# Designing a nanobody against an excisionase-family DNA-binding protein from Geobacillus

The target is an excisionase-family DNA binding domain protein from Geobacillus, possibly one domain of a longer sequence. The binder is a nanobody.

Target sequence: MILDKLGKLFTAEQIAERLNVSSRTVYNWINQGKLKAMRLGSSTLRIAESELNNFILQSMNMKEEN
Starting nanobody: QVQLQESGGGLVEAGGSLRLSCLGSGLFSDLFFVGWFRQAPGKEREFVASITSALGITNYADSVKGRFTISRDNAKNTVYLQMSSLKPEDTAVYYCAGLDTALRPVWGQGTQVTVSS

Computed backbone of the complex, before any changes:
Amino acid sequence: MILDKLGKLFTAEQIAERLNVSSRTVYNWINQGKLKAMRLGSSTLRIAESELNNFILQSMNMKEEN
Amino acid sequence: QVQLQESGGGLVEAGGSLRLSCLGSGLFSDLFFVGWFRQAPGKEREFVASITSALGITNYADSVKGRFTISRDNAKNTVYLQMSSLKPEDTAVYYCAGLDTALRPVWGQGTQVTVSS
């Protein structure tokens, strides 16, 4: 699709379901600064797919180019 | 304490197939994420494929999409990486790794895969 560069956005609940963890766990990760989230429009939080991937790599102690 | 052990590595001809296994012990069910990573000589360790603990949701690096398949057998506490259409550039030490919800990583010791031309 020509808009592939936009990437996918997930709610905390969608992340929880995808990873099979509680939503509380996902919010804990966000509050700890481990998983970065953005606010879209109203008070809705969104997590980019690229951020989810970076979150996993950082948690594995793998280096990334910044 | 969770421990991961890889097996199934070896020498294979280009175009061939190989199946890696990652056996978990201890608190394997505590890992929400299990994945395969690889490291070629002189290069950084890179992500290959992953599978989530319960729903079997998979993800793949672009370089292996369509050639590698990750799967999970919960009864055996094992995650598999089926590698097909192997290329010399797939030559690397392959590591199994996982994360628990406290974001504590566990790594296996690695298994060598060598793809000859």

All the structures and binding outcomes here come from computation; nothing has been measured at the bench.

The site has two neighbouring parts on the target. One runs from E17 through R18, L19, N20 and V21 to T25, W29 and K34. The other is the helical stretch from N53 to M60, including F55, I56, L57 and S59. It is largely greasy, with charge at E17, R18 and K34.

In the starting nanobody, CDR1 sets F32 against L19, V21, W29 and I56, with F33 on I56. In CDR2, T52 meets L19 and I57 meets R18. In CDR3, L99 and L103 cover much of the second stretch, while T101 sits by T25 and its backbone hydrogen-bonds to W29. Each candidate below changes the template, meaning the best design so far.

1. With F32I and T101S introduced, the predicted affinity of the binder for the target falls, so the template stays as it was. In CDR1, F32 touches L19, V21, W29 and I56; I32 keeps only L19. In CDR3, S101 loses the packing on T25 and the backbone hydrogen bond to W29. Isoleucine has no aromatic ring, which may be why it covers this greasy patch less well.

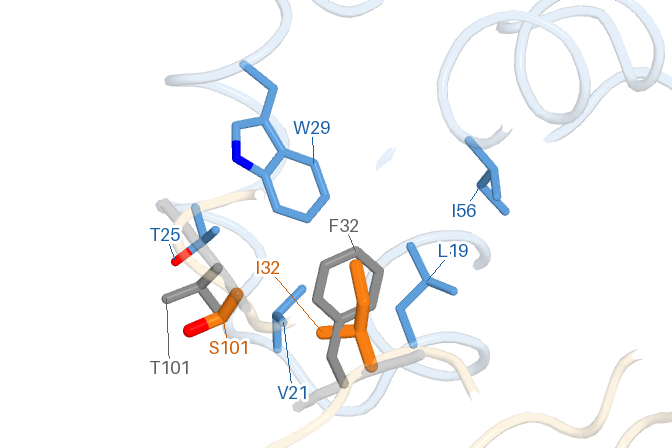
F32I and T101S in the binder, with target residues L19, V21, T25, W29 and I56. In every panel, a dashed line is a polar contact in that particular model; some don't hold up in repeat predictions, and the text doesn't count them.

2. F32L and F33I, neighbours in CDR1, probably impair binding badly, according to the model, and neither is kept. The template's F32 spans L19, V21, W29 and I56, and F33 rests on I56. The changed candidate has no reliable modelled position, so its contacts can't be read. Losing two aromatic rings at once may leave the greasy patch poorly covered.

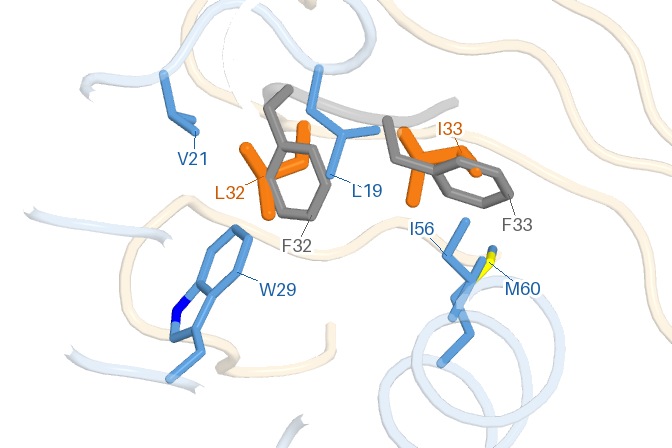
F32L and F33I in the binder, with target residues L19, V21, W29, I56 and M60.

3. Think of T52L and A54G, both in CDR2, as a predicted upgrade to binding; both join the template. L52 stays against L19, as T52 did, but is greasier. A54 only grazed N20, whereas G54 forms a backbone-to-backbone hydrogen bond with R18, and neighbouring L55 gains one too. Glycine's lack of a side chain may let the loop come close, though the pair shares the credit.

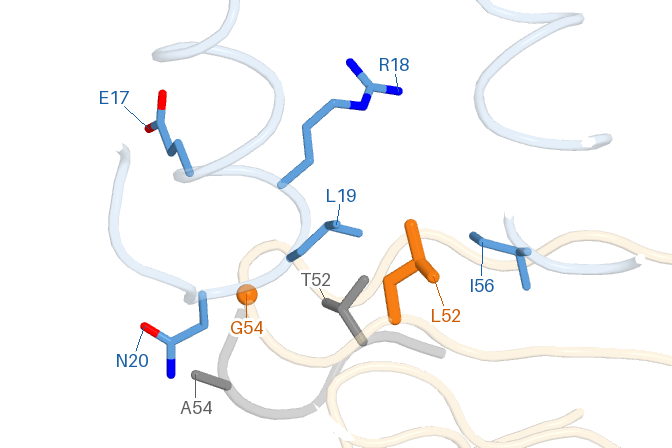
T52L and A54G in the binder, with target residues E17, R18, L19, N20 and I56.

4. With L52Y and L103Y introduced, in CDR2 and CDR3, the computed affinity of the binder drops sharply, and the template is unchanged. Y52 holds L19 and adds I56. Y103 keeps K34 and F55, gains S59 and hydrogen-bonds to the backbone of F55 and S59, but gives up W29. L55 also loses E17. On balance there are more contacts, so they don't explain the result.

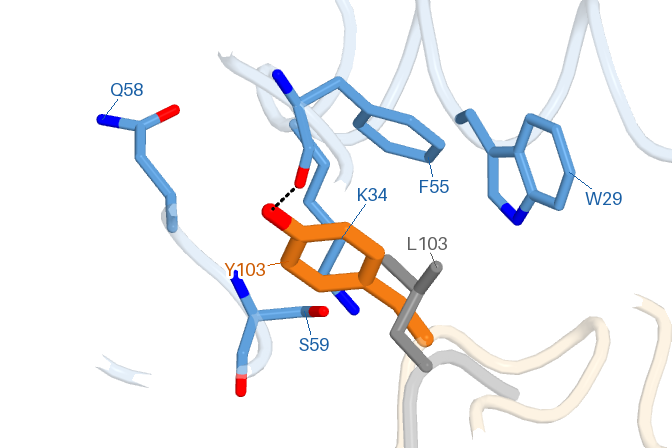
L103Y in the binder, with target residues W29, K34, F55, Q58 and S59.

5. G54T and L99E, in CDR2 and CDR3, probably impair binding severely, by the model's estimate, so the template keeps G54 and L99. G54 offers its backbone to R18, and L99 lies on I56, S59 and M60. No dependable pose emerges for the new pair. A likely problem is glutamate's negative charge, which is poorly suited to greasy I56 and M60.

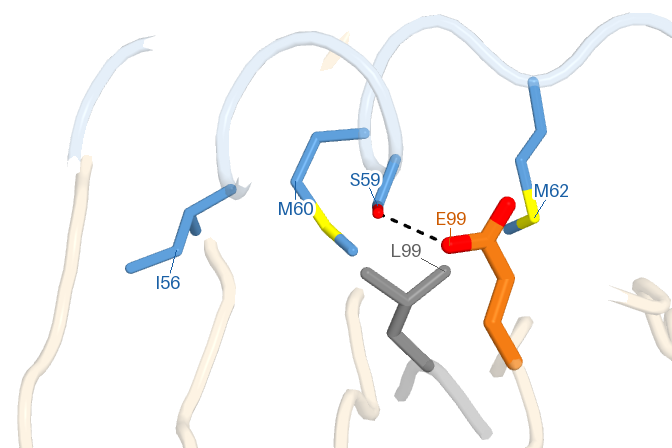
L99E in the binder, with target residues I56, S59, M60 and M62.

6. Think of A97L and L99M, both in CDR3, as a large predicted downgrade to binding; the template stands. A97 merely brushes M60, while L99 covers I56, S59 and M60. The model can't place the changed candidate with confidence. Methionine is as greasy as leucine, so polarity is not the issue; the extra bulk of L97 may be.

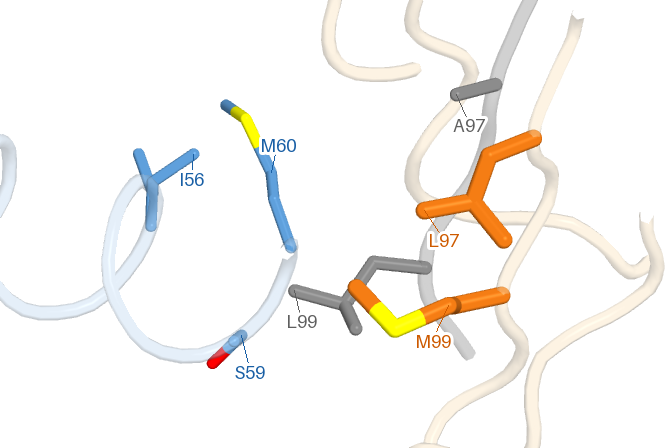
L99M and A97L in the binder, with target residues I56, S59 and M60.

7. With L55E and L103W introduced, in CDR2 and CDR3, the modelled affinity of the binder falls steeply, and neither change is carried forward. L55 lies along E17 and R18 and shares a backbone hydrogen bond with R18; L103 fills in around W29, K34 and F55. The new pair has no trustworthy pose. E55 would bring negative charge near the target's own E17, a plausible source of repulsion.

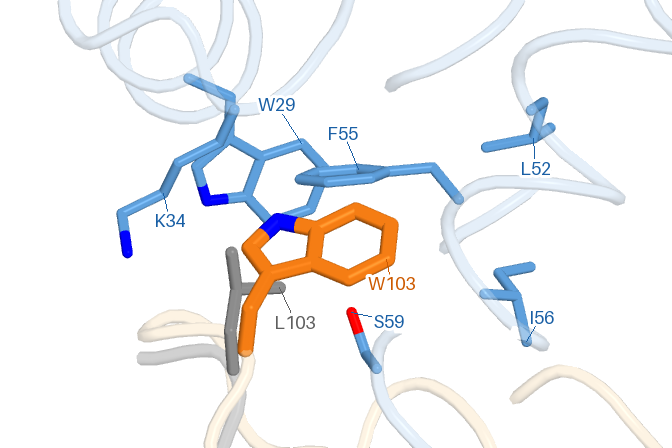
L103W in the binder, with target residues W29, K34, L52, F55, I56 and S59.

8. V34T and I57T, in CDR1 and CDR2, probably improve binding, the predictions suggest, and both enter the template. Residue 34 has no steady contact with the target before or after. I57 packs against R18, while T57 only grazes it. The contacts therefore don't explain the gain, and nothing here separates the two changes.

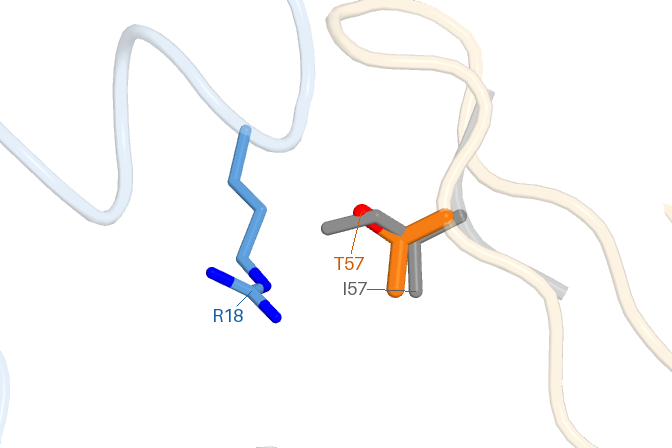
I57T in the binder, with target residue R18.

9. Think of L55T and T101F, in CDR2 and CDR3, as a severe predicted downgrade to binding; the template is retained. L55 meets E17 and R18, and T101 nestles by V21 and T25 while its backbone bonds to W29. No pose of the new pair is reliable. Phenylalanine is much larger than threonine and may simply not fit at 101.

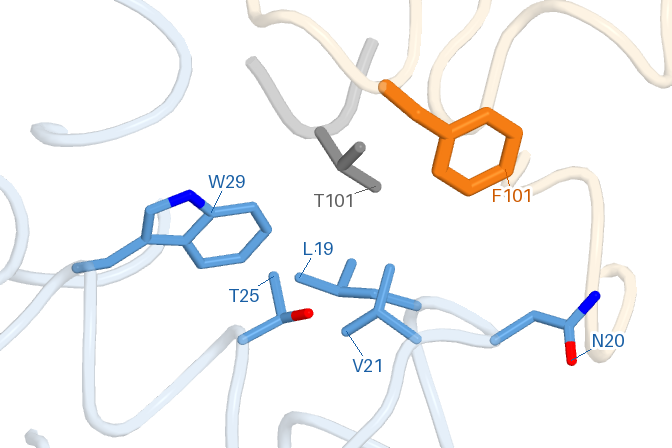
T101F in the binder, with target residues L19, N20, V21, T25 and W29.

10. With F33I and S53V introduced, in CDR1 and CDR2, the predicted affinity of the binder falls a long way, and the template stays put. I33 still reaches I56 and M60, as F33 does. V53 touches only N20, where S53 also brushed R18 and L19. Elsewhere F32 loses I56, L55 loses E17 and G54 loses its hydrogen bond to R18, while F37 gains N61. Those scattered losses may matter more than the changed residues' own contacts.

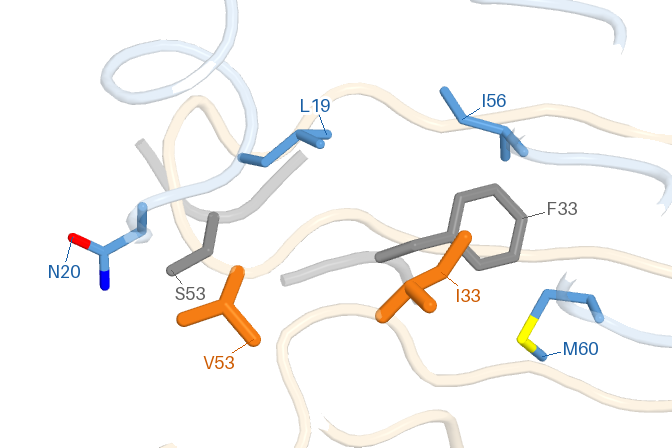
F33I and S53V in the binder, with target residues L19, N20, I56 and M60.

11. F32M and L99P, in CDR1 and CDR3, probably impair binding heavily, by computation, so F32 and L99 remain. F32 covers L19, V21, W29 and I56; L99 covers I56, S59 and M60. The changed candidate can't be placed confidently. Methionine is greasy but not aromatic, which may again cost contact around W29.

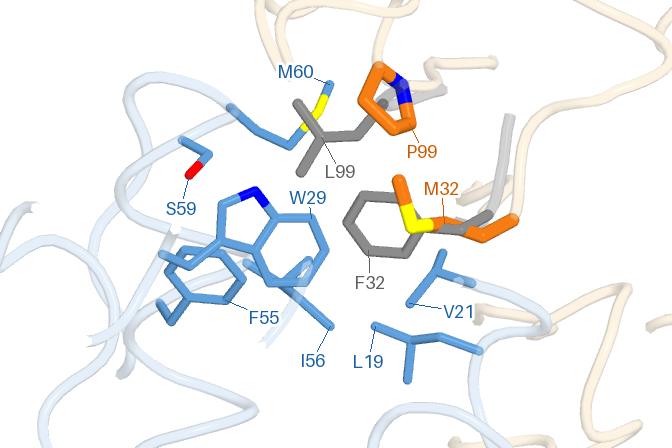
F32M and L99P in the binder, laid onto the earlier design's pose, with target residues L19, V21, W29, F55, I56, S59 and M60.

12. Think of D100S and T101S, side by side in CDR3, as a predicted upgrade to binding; the template takes on both. Residue 100 has no steady target contact either way. S101 gives up the packing on V21 and T25 but keeps the backbone hydrogen bond to W29. With contacts lost and none gained, the interface doesn't account for the improvement.

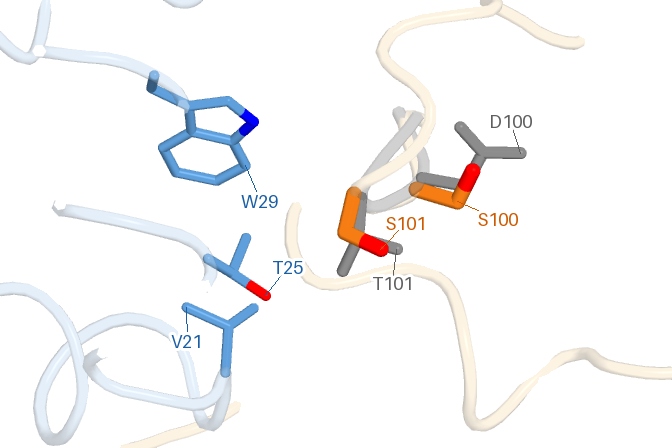
T101S and D100S in the binder, with target residues V21, T25 and W29.

13. With L55I and L99V introduced, in CDR2 and CDR3, the expected affinity of the binder falls sharply, and the template holds. I55 keeps R18 but loses E17 and the backbone hydrogen bond. V99 still meets S59 and M60. T57 gains a hydrogen bond to R18, while F32 loses V21. Valine is smaller than leucine, so it may fill its spot less well.

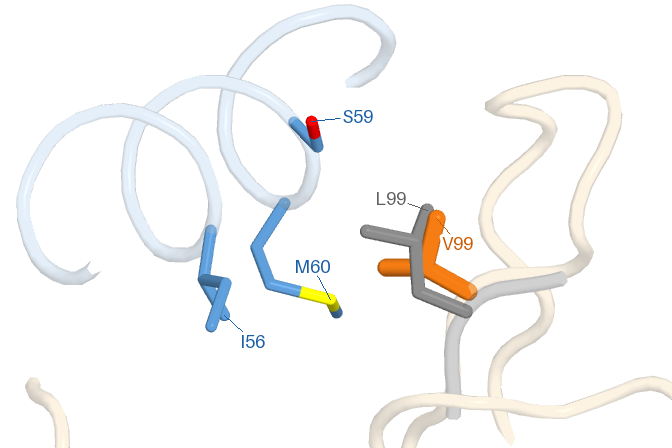
L99V in the binder, with target residues I56, S59 and M60.

14. L52S and T57I, both in CDR2, probably impair binding strongly, in the model's view, and the template keeps L52 and T57. L52 lightly touches R18, L19 and I56; S52 instead hydrogen-bonds to R18's backbone. I57 packs on R18, which T57 only grazes. Small, polar serine may be a poor match for greasy L19 and I56, despite its new bond.

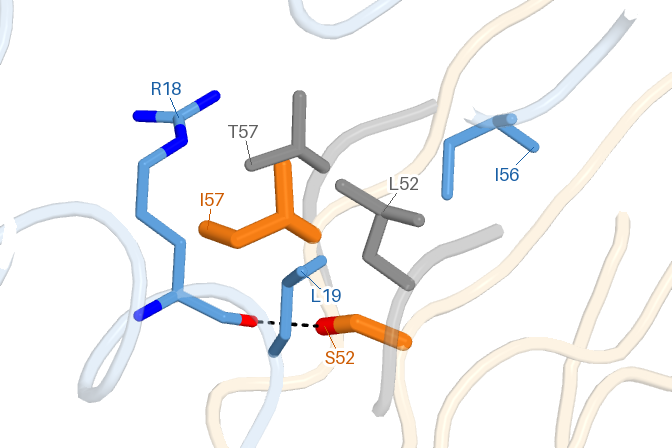
L52S and T57I in the binder, with target residues R18, L19 and I56.

15. Think of G54Q and L103V, in CDR2 and CDR3, as a major predicted downgrade to binding; the template is not altered. Q54 loses the backbone bond to R18 and only brushes N20, and L55 loses its own bond along with E17. V103 still sits on W29 and F55. Glutamine's bulk may keep the loop from R18.

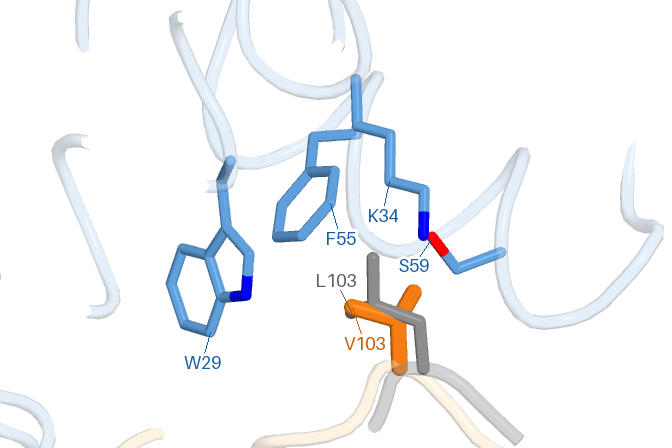
L103V in the binder, with target residues W29, K34, F55 and S59.

16. With G54A and L55F introduced, neighbours in CDR2, the computed affinity of the binder drops markedly, and the template is kept. A54 and F55 both pack on R18, and F55 also holds E17, yet both backbone hydrogen bonds to R18 vanish. F32 loses V21 as well. The added bulk may push the loop out of bonding position.

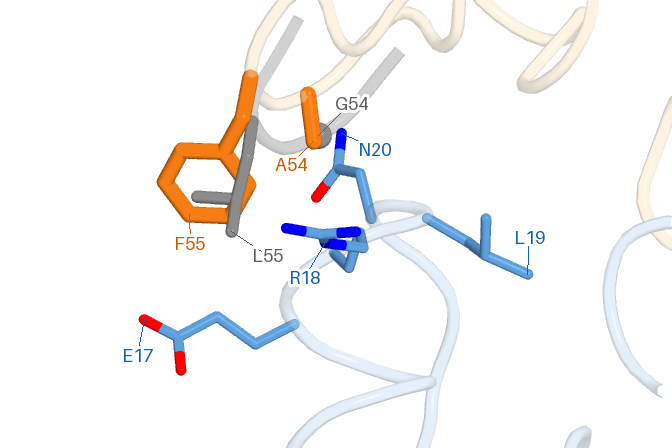
G54A and L55F in the binder, with target residues E17, R18, L19 and N20.

The best design overall is therefore the template from candidate 12, carrying T52L, A54G, V34T, I57T, D100S and T101S. It is predicted to bind far better than the starting nanobody.

Final nanobody: QVQLQESGGGLVEAGGSLRLSCLGSGLFSDLFFTGWFRQAPGKEREFVASILSGLGTTNYADSVKGRFTISRDNAKNTVYLQMSSLKPEDTAVYYCAGLSSALRPVWGQGTQVTVSS

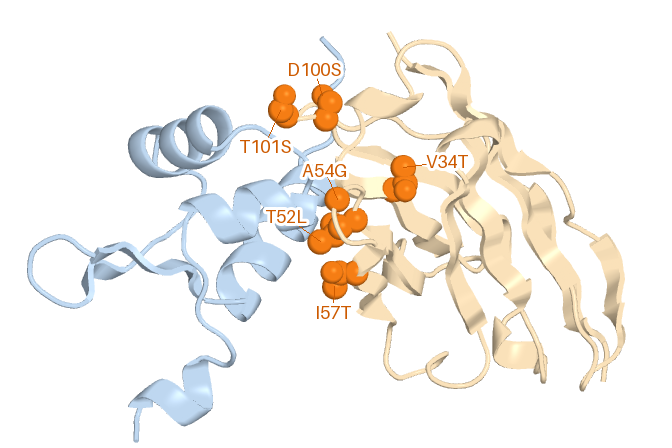
The whole final complex, target pale blue and binder pale orange, with the side chains that differ from the start as orange spheres.

What does this target want from a binder? The predictions favor aromatic side chains at 32 and 33, where F32 spans L19, V21, W29 and I56, and F33 meets I56 and M60. Isoleucine, leucine and methionine at 32, and isoleucine at 33, all came in weaker candidates, though always with a partner change.

In CDR2, they favor glycine at 54 and leucine at 55, which together pair their backbones with R18. Every replacement tried at either position in that arrangement lost ground. Leucine at 52 and threonine at 57 also belong to the best design, but their separate effects are unknown.

In CDR3, leucine looks best at 99, near S59 and M60, and at 103, near W29 and F55. Charge, bulk and trimming all appeared in weaker candidates there. At 101, a small residue whose backbone can bond to W29 seems enough: serine did poorly beside F32I but well beside D100S.

So keep the greasy contacts, leave the CDR2 loop free to approach R18, and avoid negative charge near E17 or in the greasy patch. Don't simply count contacts, since some gains came as contacts shrank. Because every candidate carried two changes, testing them singly would be the natural next step.